An aspartate near the end of the target chain placed a negative charge beside a patch of valine, leucine and threonine side chains, presented by the strands of a minor fimbrial subunit from Providencia. This surface and the loops around it formed the site for a 66-residue minibinder.

Target sequence, possibly a single domain of the protein: MTDLIKWQHHKKLALATLLFASTVQANLPESRVLPSAGTRATPGIVYVNIRGVVLAPPPCVINDGNLIDINFGEVMSTRIDGSAYKMPVNYNIKCEKMPSKAMKMSVEGNTADFDTQSLSTNIEGLGIAVMRNDSKLPVGQTINFTYPNAPQFSVVPVRDMSKTLTGGYFEAVATLLIDYQ

Starting binder sequence: MKLAEFEVKNKQGDLIGRIAVYDDGRVTMVVIANGRASKPFKLTVSMALLQLKPEQREEFLKAVSQ

A model of the two together, with the target as the first chain:
């Protein structure tokens, strides 16, 4: 009784359900979804997902109020060199009757210990650099801009070369913070 | 209903968000900056752990296991 209830609650806590499902009788085809395969079957392959939260002042709305989710897909850890797997960050800003077109923005989030200018992930030794004009934009650094000409960014995985990255699911959370100057 | 709530603070001790755990297994976050708060958004357990300090993680894991 209690174990069945915990099992149903643990569906959202993949670790316990995954361990129990791997004990034979729960071996369904869909239990071999890419996350498990990437973690166990393919050393040196990582899956990187960035959840970008947007925060803008009234009357501005970023990305129609939607999150910015960036999925790098399969990333070979040995190819992470600060330029491979670079992806654009696509977003829009819509402001009606705004009090000023002079704006500023920053990317905020937890930083990696090995690279304090880059976003941390849930794995030591793997970070996400934000790029603008082929240069790193440090996490927390403010850029000025004039609406509607918003800055364009890219994101790219970076790694601590002194560490061996294991395969698995790597995640980051960041905030695109916009405000008036 | 909300089972637990956790403040997310930066290294300077400033409040930058809140994480909530619900009885249906949802984990949500709100980001707080410059006197504004985001809409709540879902997080995986892994993403939530990334935001929490080590001392918060035991209570968080207990809450999500209910």
């Amino acid at each position: 009784m209690t174990d069945l209830i915990k099992w149903q609650h643990h569906k959202k806590l993949a670790l316990a359900t995954l361990l129990f499902a791997s004990t034979v009788q729960a071996n369904l085809p869909e239990s071999r979804v890419l996350p498990s395969a990437g973690t166990r079957a393919t050393p040196g392959i990582v899956y990187v997902n960035i959840r970008g939260v947007v925060l803008a002042p009234p009357p501005c709305v970023i990305n129609d109020g939607n999150l910015i989710d960036i999925n790098f897909g399969e990333v070979m850890s040995t190819r992470i060199d600060g330029s491979a797997y670079k992806m654009p960050v696509n977003y829009n800003i819509k402001c009606e009757k705004m009090p000023s077109k002079a704006m500023k923005m920053s990317v905020e989030g937890n930083t990696a210990d090995f690279d304090t200018q880059s976003l941390s992930t849930n794995i030591e030794g793997l970070g996400i650099a934000v790029m603008r004009n082929d240069s790193k934009l440090p996490v927390g650094q403010t850029i000025n801009f004039t609406y509607p000409n918003a800055p364009q960014f890219s994101v790219v995985p970076v790694r601590d070369m002194s560490k061996t990255l294991t395969g698995g699911y790597f995640e980051a959370v960041a905030t695109l913070l916009i405000d008036y100057q | 209903m909300k089972l637990a709530e956790f403040e997310v603070k930066n290294k300077q001790g400033d409040l930058i968000g809140r994480i909530a755990v619900y009885d249906d297994g949802r984990v949500t976050m709100v980001v707080i900056a410059n006197g504004r708060a985001s809409k709540p958004f879902k997080l995986t357990v892994s993403m939530a752990l990334l935001q929490l300090k080590p001392e918060q993680r035991e209570e968080f894991l207990k809450a999500v296991s209910q």

All structures and outcomes here were computed rather than measured, with each design judged by its predicted interface.

In the starting model, Val31 on the binder's third strand lay against the target's Val53 and Thr175. In the following loop, the binder's Ala33 touched the target's Leu177, while Asn34 and Arg36 both engaged that aspartate, the target's Asp179. The binder's Phe41 rested on the target's Arg51, Val53 and Leu67. Its first helix, carrying Ser46, Met47, Leu50 and Gln51, covered the area around the target's Asn122, Glu171 and Val173. Each round mutated the best design so far and was compared with it.

Round 1 tested Leu50→Val in the binder's first helix, where the leucine packed against the target's Thr121 and made a backbone hydrogen bond to Asn110. The variant ranked about the same and was not kept. Valine touched the target's Thr121 and Asn122 without the backbone bond, and the binder's Lys11 gained a salt bridge to the target's Asp113. A shorter nonpolar side chain was apparently enough for this polar rim of the site.

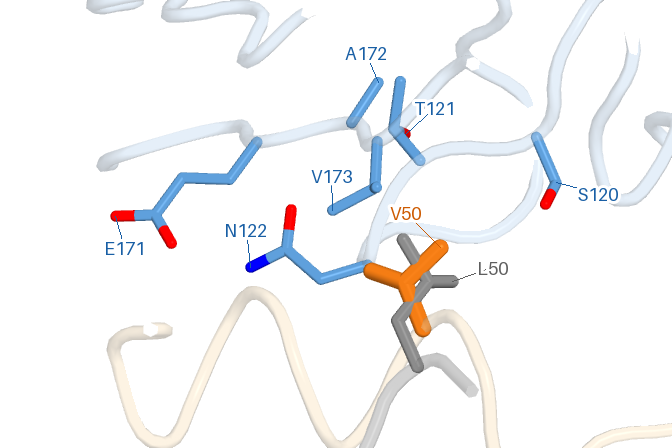
Leu50→Val near the target's Thr121, Asn122 and Val173, with the old side chain in gray, the new one in orange and target residues in blue. Throughout, dashed lines are the polar contacts of just the one model drawn; the text goes by what most predictions agree on, which may be fewer bonds.

Round 2 combined Arg26→Lys/Gln66→Asn, on the binder's third strand and at its C-terminus. Neither original residue had a lasting contact with the target. The ranking was essentially unchanged, so the starting design stayed. Although the binder shifted on the target, neither replacement found a steady partner, as might be expected of conservative changes outside the interface.

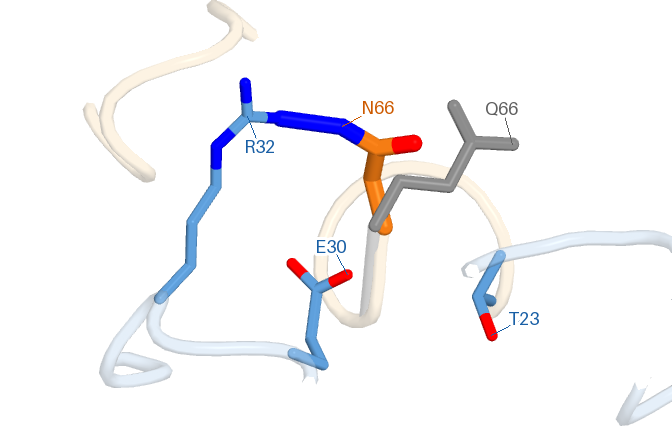
Gln66→Asn with the target's Thr23, Glu30 and Arg32, the old binder superimposed on the new pose.

In round 3, Leu50→Tyr put an aromatic ring in place of the leucine that met the target's Thr121 and Asn110. This ranked level with the starting design and was set aside. Tyrosine lay against the target's Ser120 instead. The binder's Phe41 picked up the target's Val173, and its Met47 traded the target's Arg51 for Asn122. The contacts seemed to have been redistributed with no net benefit.

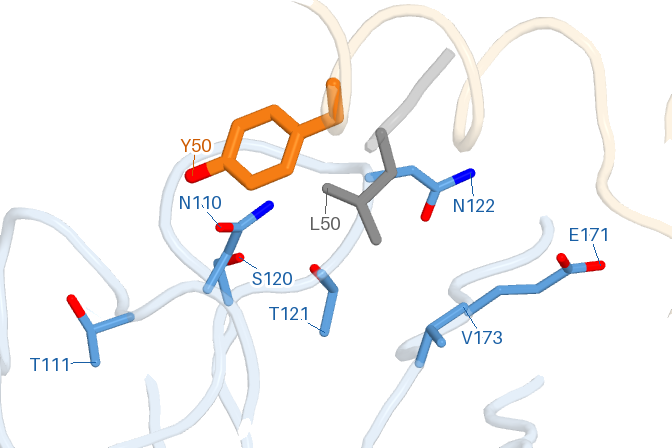
Leu50→Tyr among the target's Asn110, Ser120, Thr121 and Asn122.

Round 4 brought Asn34→Val/Ser46→Asp. The binder's loop residue Asn34 had donated a hydrogen bond to the target's Asp179, and Ser46 in the helix had bonded to the target's Asn122. The pair ranked far worse and was discarded. The prediction could not place the binder reliably, so there were no new contacts to read. Branched valine may have strained the loop, or the new aspartate may have been repelled by the target's nearby Glu171, but the two effects could not be separated.

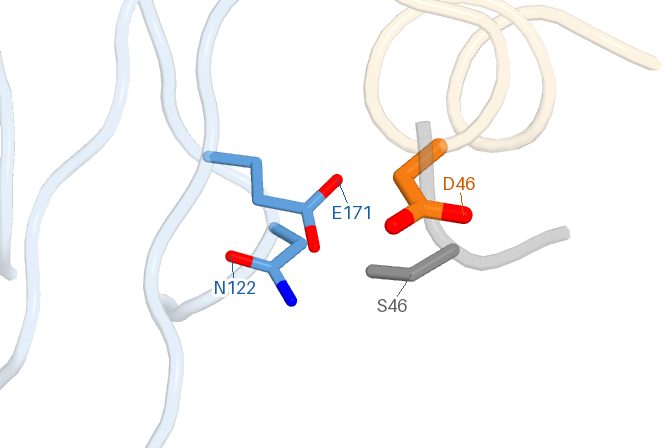
Ser46→Asp beside the target's Asn122 and Glu171, the variant overlaid on the earlier design's pose.

Val31→Ala, in round 5, trimmed the binder strand residue that sat on the target's Val53 and Thr175. It ranked neither better nor worse and was not adopted. Alanine only grazed the target's Val53, Leu55 and Thr175, while the binder's Lys11 formed a hydrogen bond to the target's Thr111. Either the valine's packing contributed little at this stage or the new bond offset its loss.

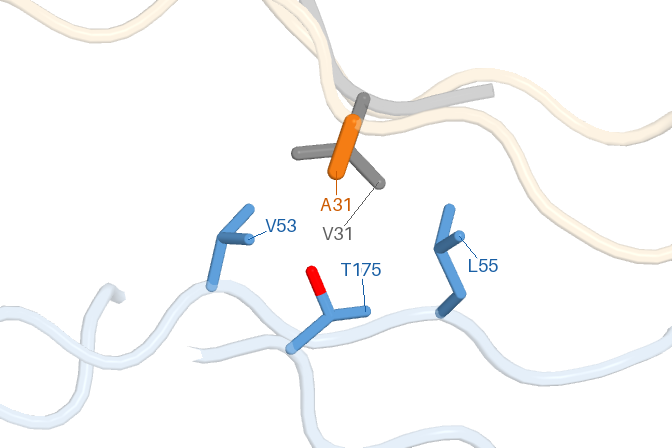
Val31→Ala facing the target's Val53, Leu55 and Thr175.

Round 6 introduced Gly25→Asp on the binder's third strand, at a position with no regular target contact. The ranking hardly moved, and the starting design remained in place. The aspartate also stayed clear of the target, which probably explained why the added charge mattered so little.

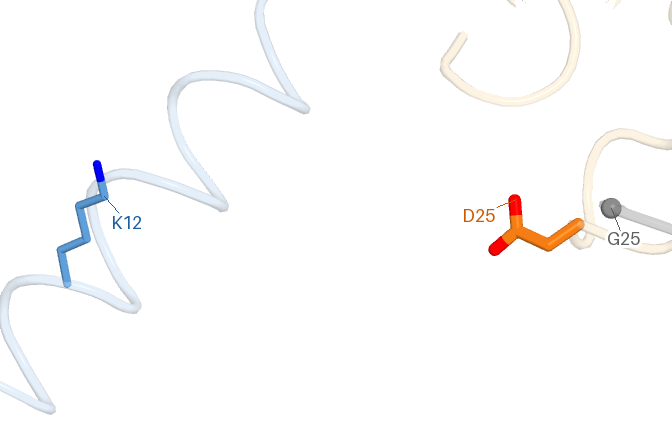
Gly25→Asp shown with the target's Lys12.

Round 7 returned to the helix with Leu50→Phe, again replacing the leucine next to the target's Thr121 and Asn110. The result was a tie, and the leucine was retained. In a shifted pose, phenylalanine spread across the target's Ser120, Thr121 and Asn122. The binder's Phe41 and Met47 both left the target's Arg51, the former gaining Val173 and the latter Asn122 and Ala172. With valine, tyrosine and phenylalanine all matching leucine, position 50 appeared to accept a range of hydrophobic shapes without rewarding extra size.

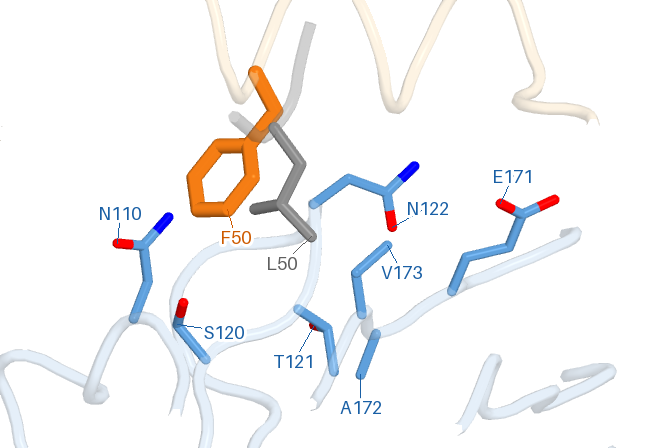
Leu50→Phe near the target's Ser120, Thr121, Asn122 and Ala172.

Round 8 made the single mutation Asn34→Pro, at the binder loop residue bonded to the target's Asp179. This design ranked worse and was dropped. Its model gave no dependable placement on the target. Proline cannot donate a hydrogen bond and also restricts the backbone. Asparagine followed by glycine, as here, often forms a tight turn, so a distorted loop was a plausible cause.

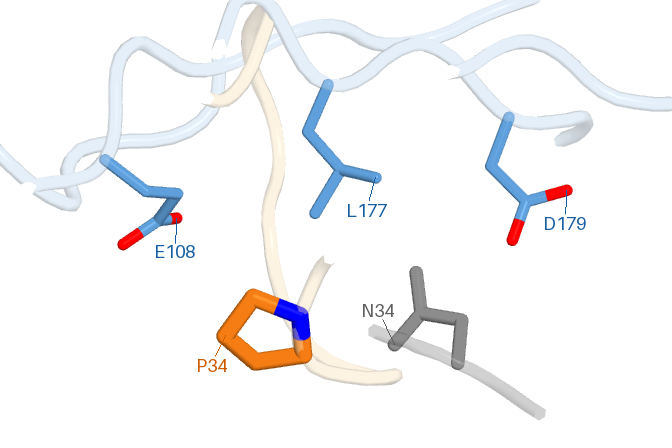
Asn34→Pro with the target's Glu108, Leu177 and Asp179, the variant overlaid on the earlier design's pose.

Next door, round 9 tried Ala33→Tyr, where the binder's alanine had touched only the target's Leu177. The variant ranked better and became the best design so far. Tyrosine kept that contact and extended to the target's Glu108 and Thr175, although the binder's Val31 lost its own contact with Thr175. The ring probably covered exposed strand surface that a methyl group could not reach, with its hydroxyl suiting the polar surroundings.

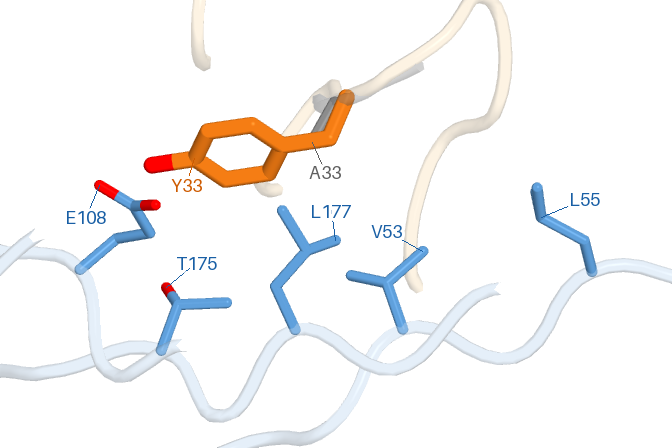
Ala33→Tyr over the target's Glu108, Thr175 and Leu177.

Round 10 added Phe41→Tyr/Gln51→Phe to the Tyr33 design. In that model, the binder's loop residue Phe41 leaned on the target's Leu67, and Gln51 in the helix only brushed the target's Asn110 and Val173. Together the mutations ranked better, and both were carried forward. The pose moved, with Tyr41 packing on the target's Val53. The binder's Phe51 settled on the target's Val173 and Ala174, and its backbone bonded to Asn110.

Elsewhere, the binder's Lys11 bonded to the backbone of the target's Thr116, and its Val31 regained the target's Thr175. The binder's Tyr33 exchanged the target's Glu108 and Thr175 for Asp179, while its Thr44 lost a hydrogen bond to the target's Glu171. Replacing a loosely engaged polar residue with a ring over nonpolar surface was a reasonable explanation for the gain, but neither mutation was tested alone, so the credit belonged to the pair.

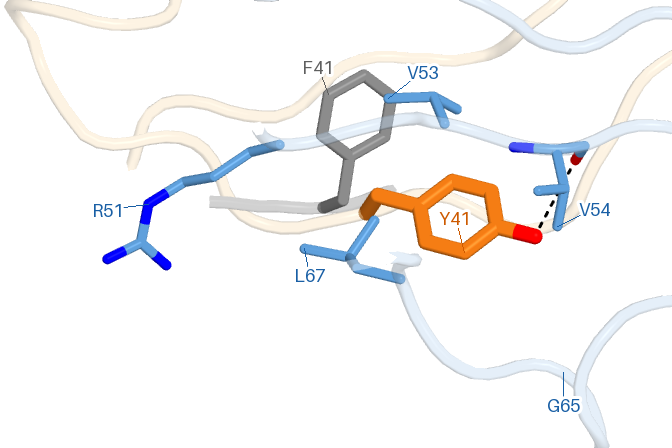
Phe41→Tyr among the target's Arg51, Val53, Val54, Gly65 and Leu67.

Round 11 examined Lys11→Tyr, in a binder loop where the lysine hydrogen-bonded to the backbone of the target's Thr116. It ranked worse than the best design so far, so lysine stayed. Tyrosine packed against the same threonine but did not make the bond. A long, flexible side chain ending in an amine was probably better able to reach a backbone carbonyl than a rigid ring.

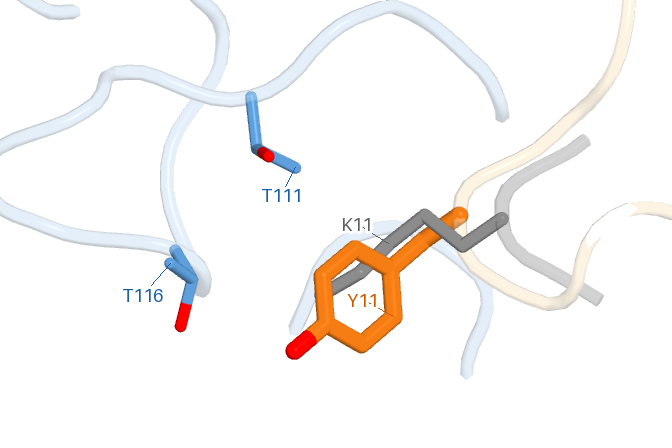
Lys11→Tyr next to the target's Thr111 and Thr116.

Round 12 applied Arg36→Tyr in the loop after the binder's third strand. The arginine had begun with a salt bridge to the target's Asp179, but by now it only packed on the target's Pro57. The mutant ranked far better and took over as the best design so far. Tyrosine lay across the target's Leu55, Pro57 and Pro58. The binder also gained packing from Lys11 to the target's Val139 and from Met29 to the target's Val53, and its Lys39 bonded to the backbone of the target's Gly65. Aromatic rings stack well against proline, and the arginine had already given up its charged partner, so the exchange likely added nonpolar contact at little cost.

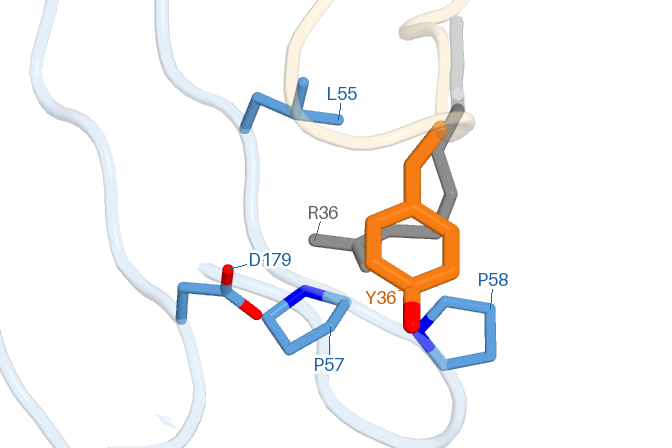
Arg36→Tyr with the target's Leu55, Pro57, Pro58 and Asp179, the old binder superimposed on the new pose.

In round 13, Asn34→Gln lengthened the binder side chain that still bonded to the target's Asp179. There was no real change in rank, and asparagine was kept. Glutamine made only a faint contact with the aspartate, so the hydrogen bond seemed dispensable in this design. That suggested the earlier trouble with proline came more from loop shape than from the missing bond, though the surrounding interface had changed in between.

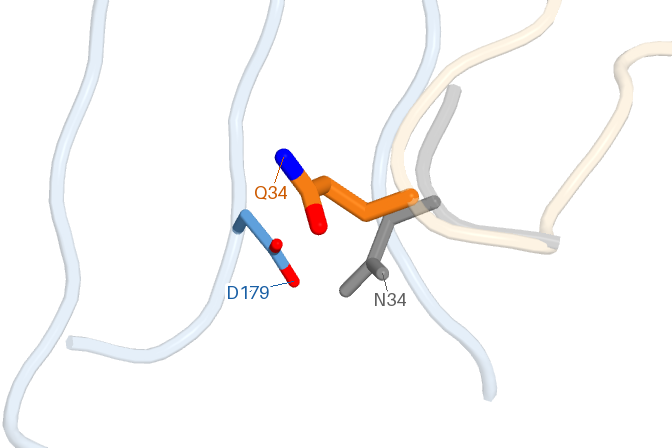
Asn34→Gln beside the target's Asp179.

Round 14 tested Tyr41→Asp. By this point the binder's tyrosine packed on the target's Val53 and Leu67 and hydrogen-bonded to the backbone of Val54 and Gly65. The aspartate version ranked worse and was rejected. Only the contact with the target's Leu67 survived. The pose shifted, and the binder's Lys11 and Met29 came away from the target's Val139 and Val53, respectively. A short, charged side chain presumably could neither cover the nonpolar residues nor replace the tyrosine's bonds to the backbone.

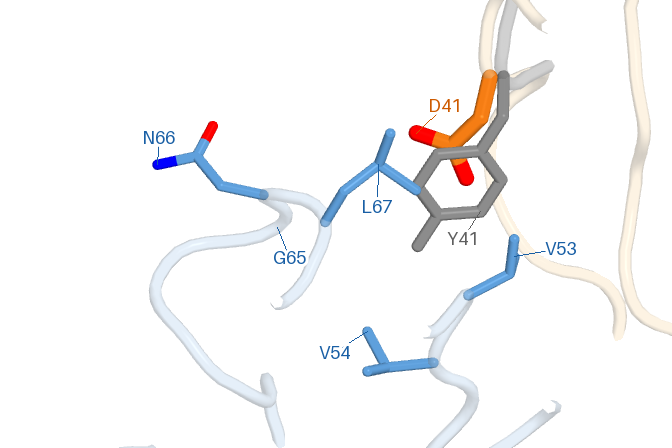
Tyr41→Asp near the target's Val53, Val54, Gly65 and Leu67.

Round 15 reversed a charge with Lys53→Glu, just past the binder's first helix, where the lysine hydrogen-bonded to the target's Asn110. The two designs ranked about equally, and the mutation was not taken up. Glutamate hardly reached the asparagine. The lysine's bond probably counted for little, perhaps because water could readily replace it at the edge of the interface.

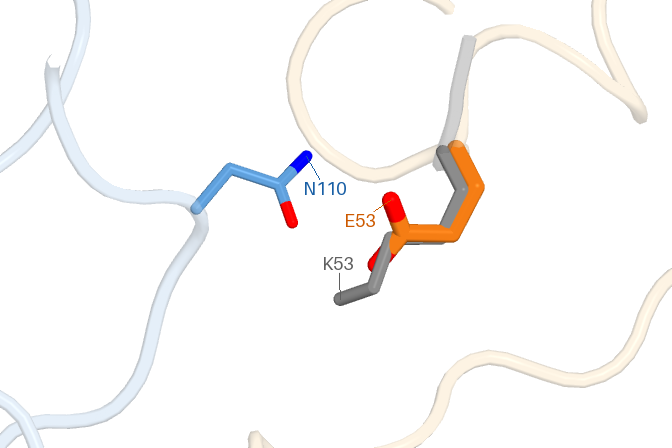
Lys53→Glu next to the target's Asn110.

Round 16 paired Val31→Trp/Leu50→Lys. The binder's Val31 was nestled against the target's Val53, Leu55 and Thr175. Its Leu50 now packed on the target's Thr121, Asn122, Glu171, Ala172 and Val173, with a backbone bond to Asn110. The combination ranked far worse and was abandoned. No trustworthy pose emerged. Tryptophan may have been too bulky for the valine's space, or lysine may have put a charge where only uncharged residues had been shown to fit. Either or both could have been responsible.

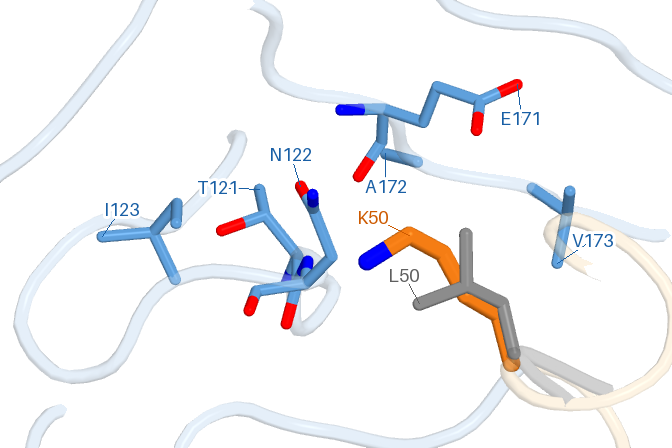
Leu50→Lys among the target's Thr121, Asn122, Glu171 and Val173, the variant overlaid on the earlier design's pose.

The best design overall was the one from round 12, carrying Ala33→Tyr/Arg36→Tyr/Phe41→Tyr/Gln51→Phe. It ranked far better than the start, and its interface was predicted with confidence.

Final binder sequence: MKLAEFEVKNKQGDLIGRIAVYDDGRVTMVVIYNGYASKPYKLTVSMALLFLKPEQREEFLKAVSQ

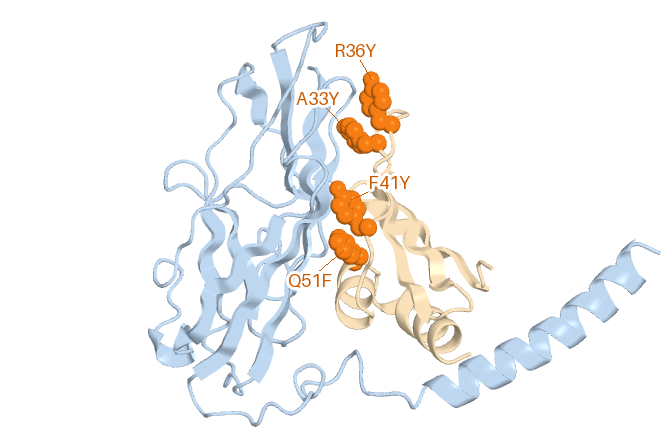
The whole final complex, with the target in pale blue, the binder in pale orange and the side chains that differ from the start as orange spheres.

For this target, the predictions favored aromatic side chains laid over its exposed nonpolar surface. The clearest case was tyrosine at binder position 36, against the target's Leu55, Pro57 and Pro58, followed by tyrosine at 33 over the target's Leu177. Tyrosine at 41 and phenylalanine at 51 were favored as a pair, the first combining packing on the target's Val53 and Leu67 with bonds to its backbone, and the second covering the target's Val53, Val173 and Ala174.

Around these rings, the models favored a flexible lysine at binder position 11 that could reach the target backbone, and accepted an amide side chain at 34, a small nonpolar one at 31 and various hydrophobic ones at 50. Mutations at 25, 26, 53 and 66 made little difference. The changes to avoid, on these predictions, were proline at 34, tyrosine at 11 and aspartate at 41, along with the combinations Asn34→Val/Ser46→Asp and Val31→Trp/Leu50→Lys.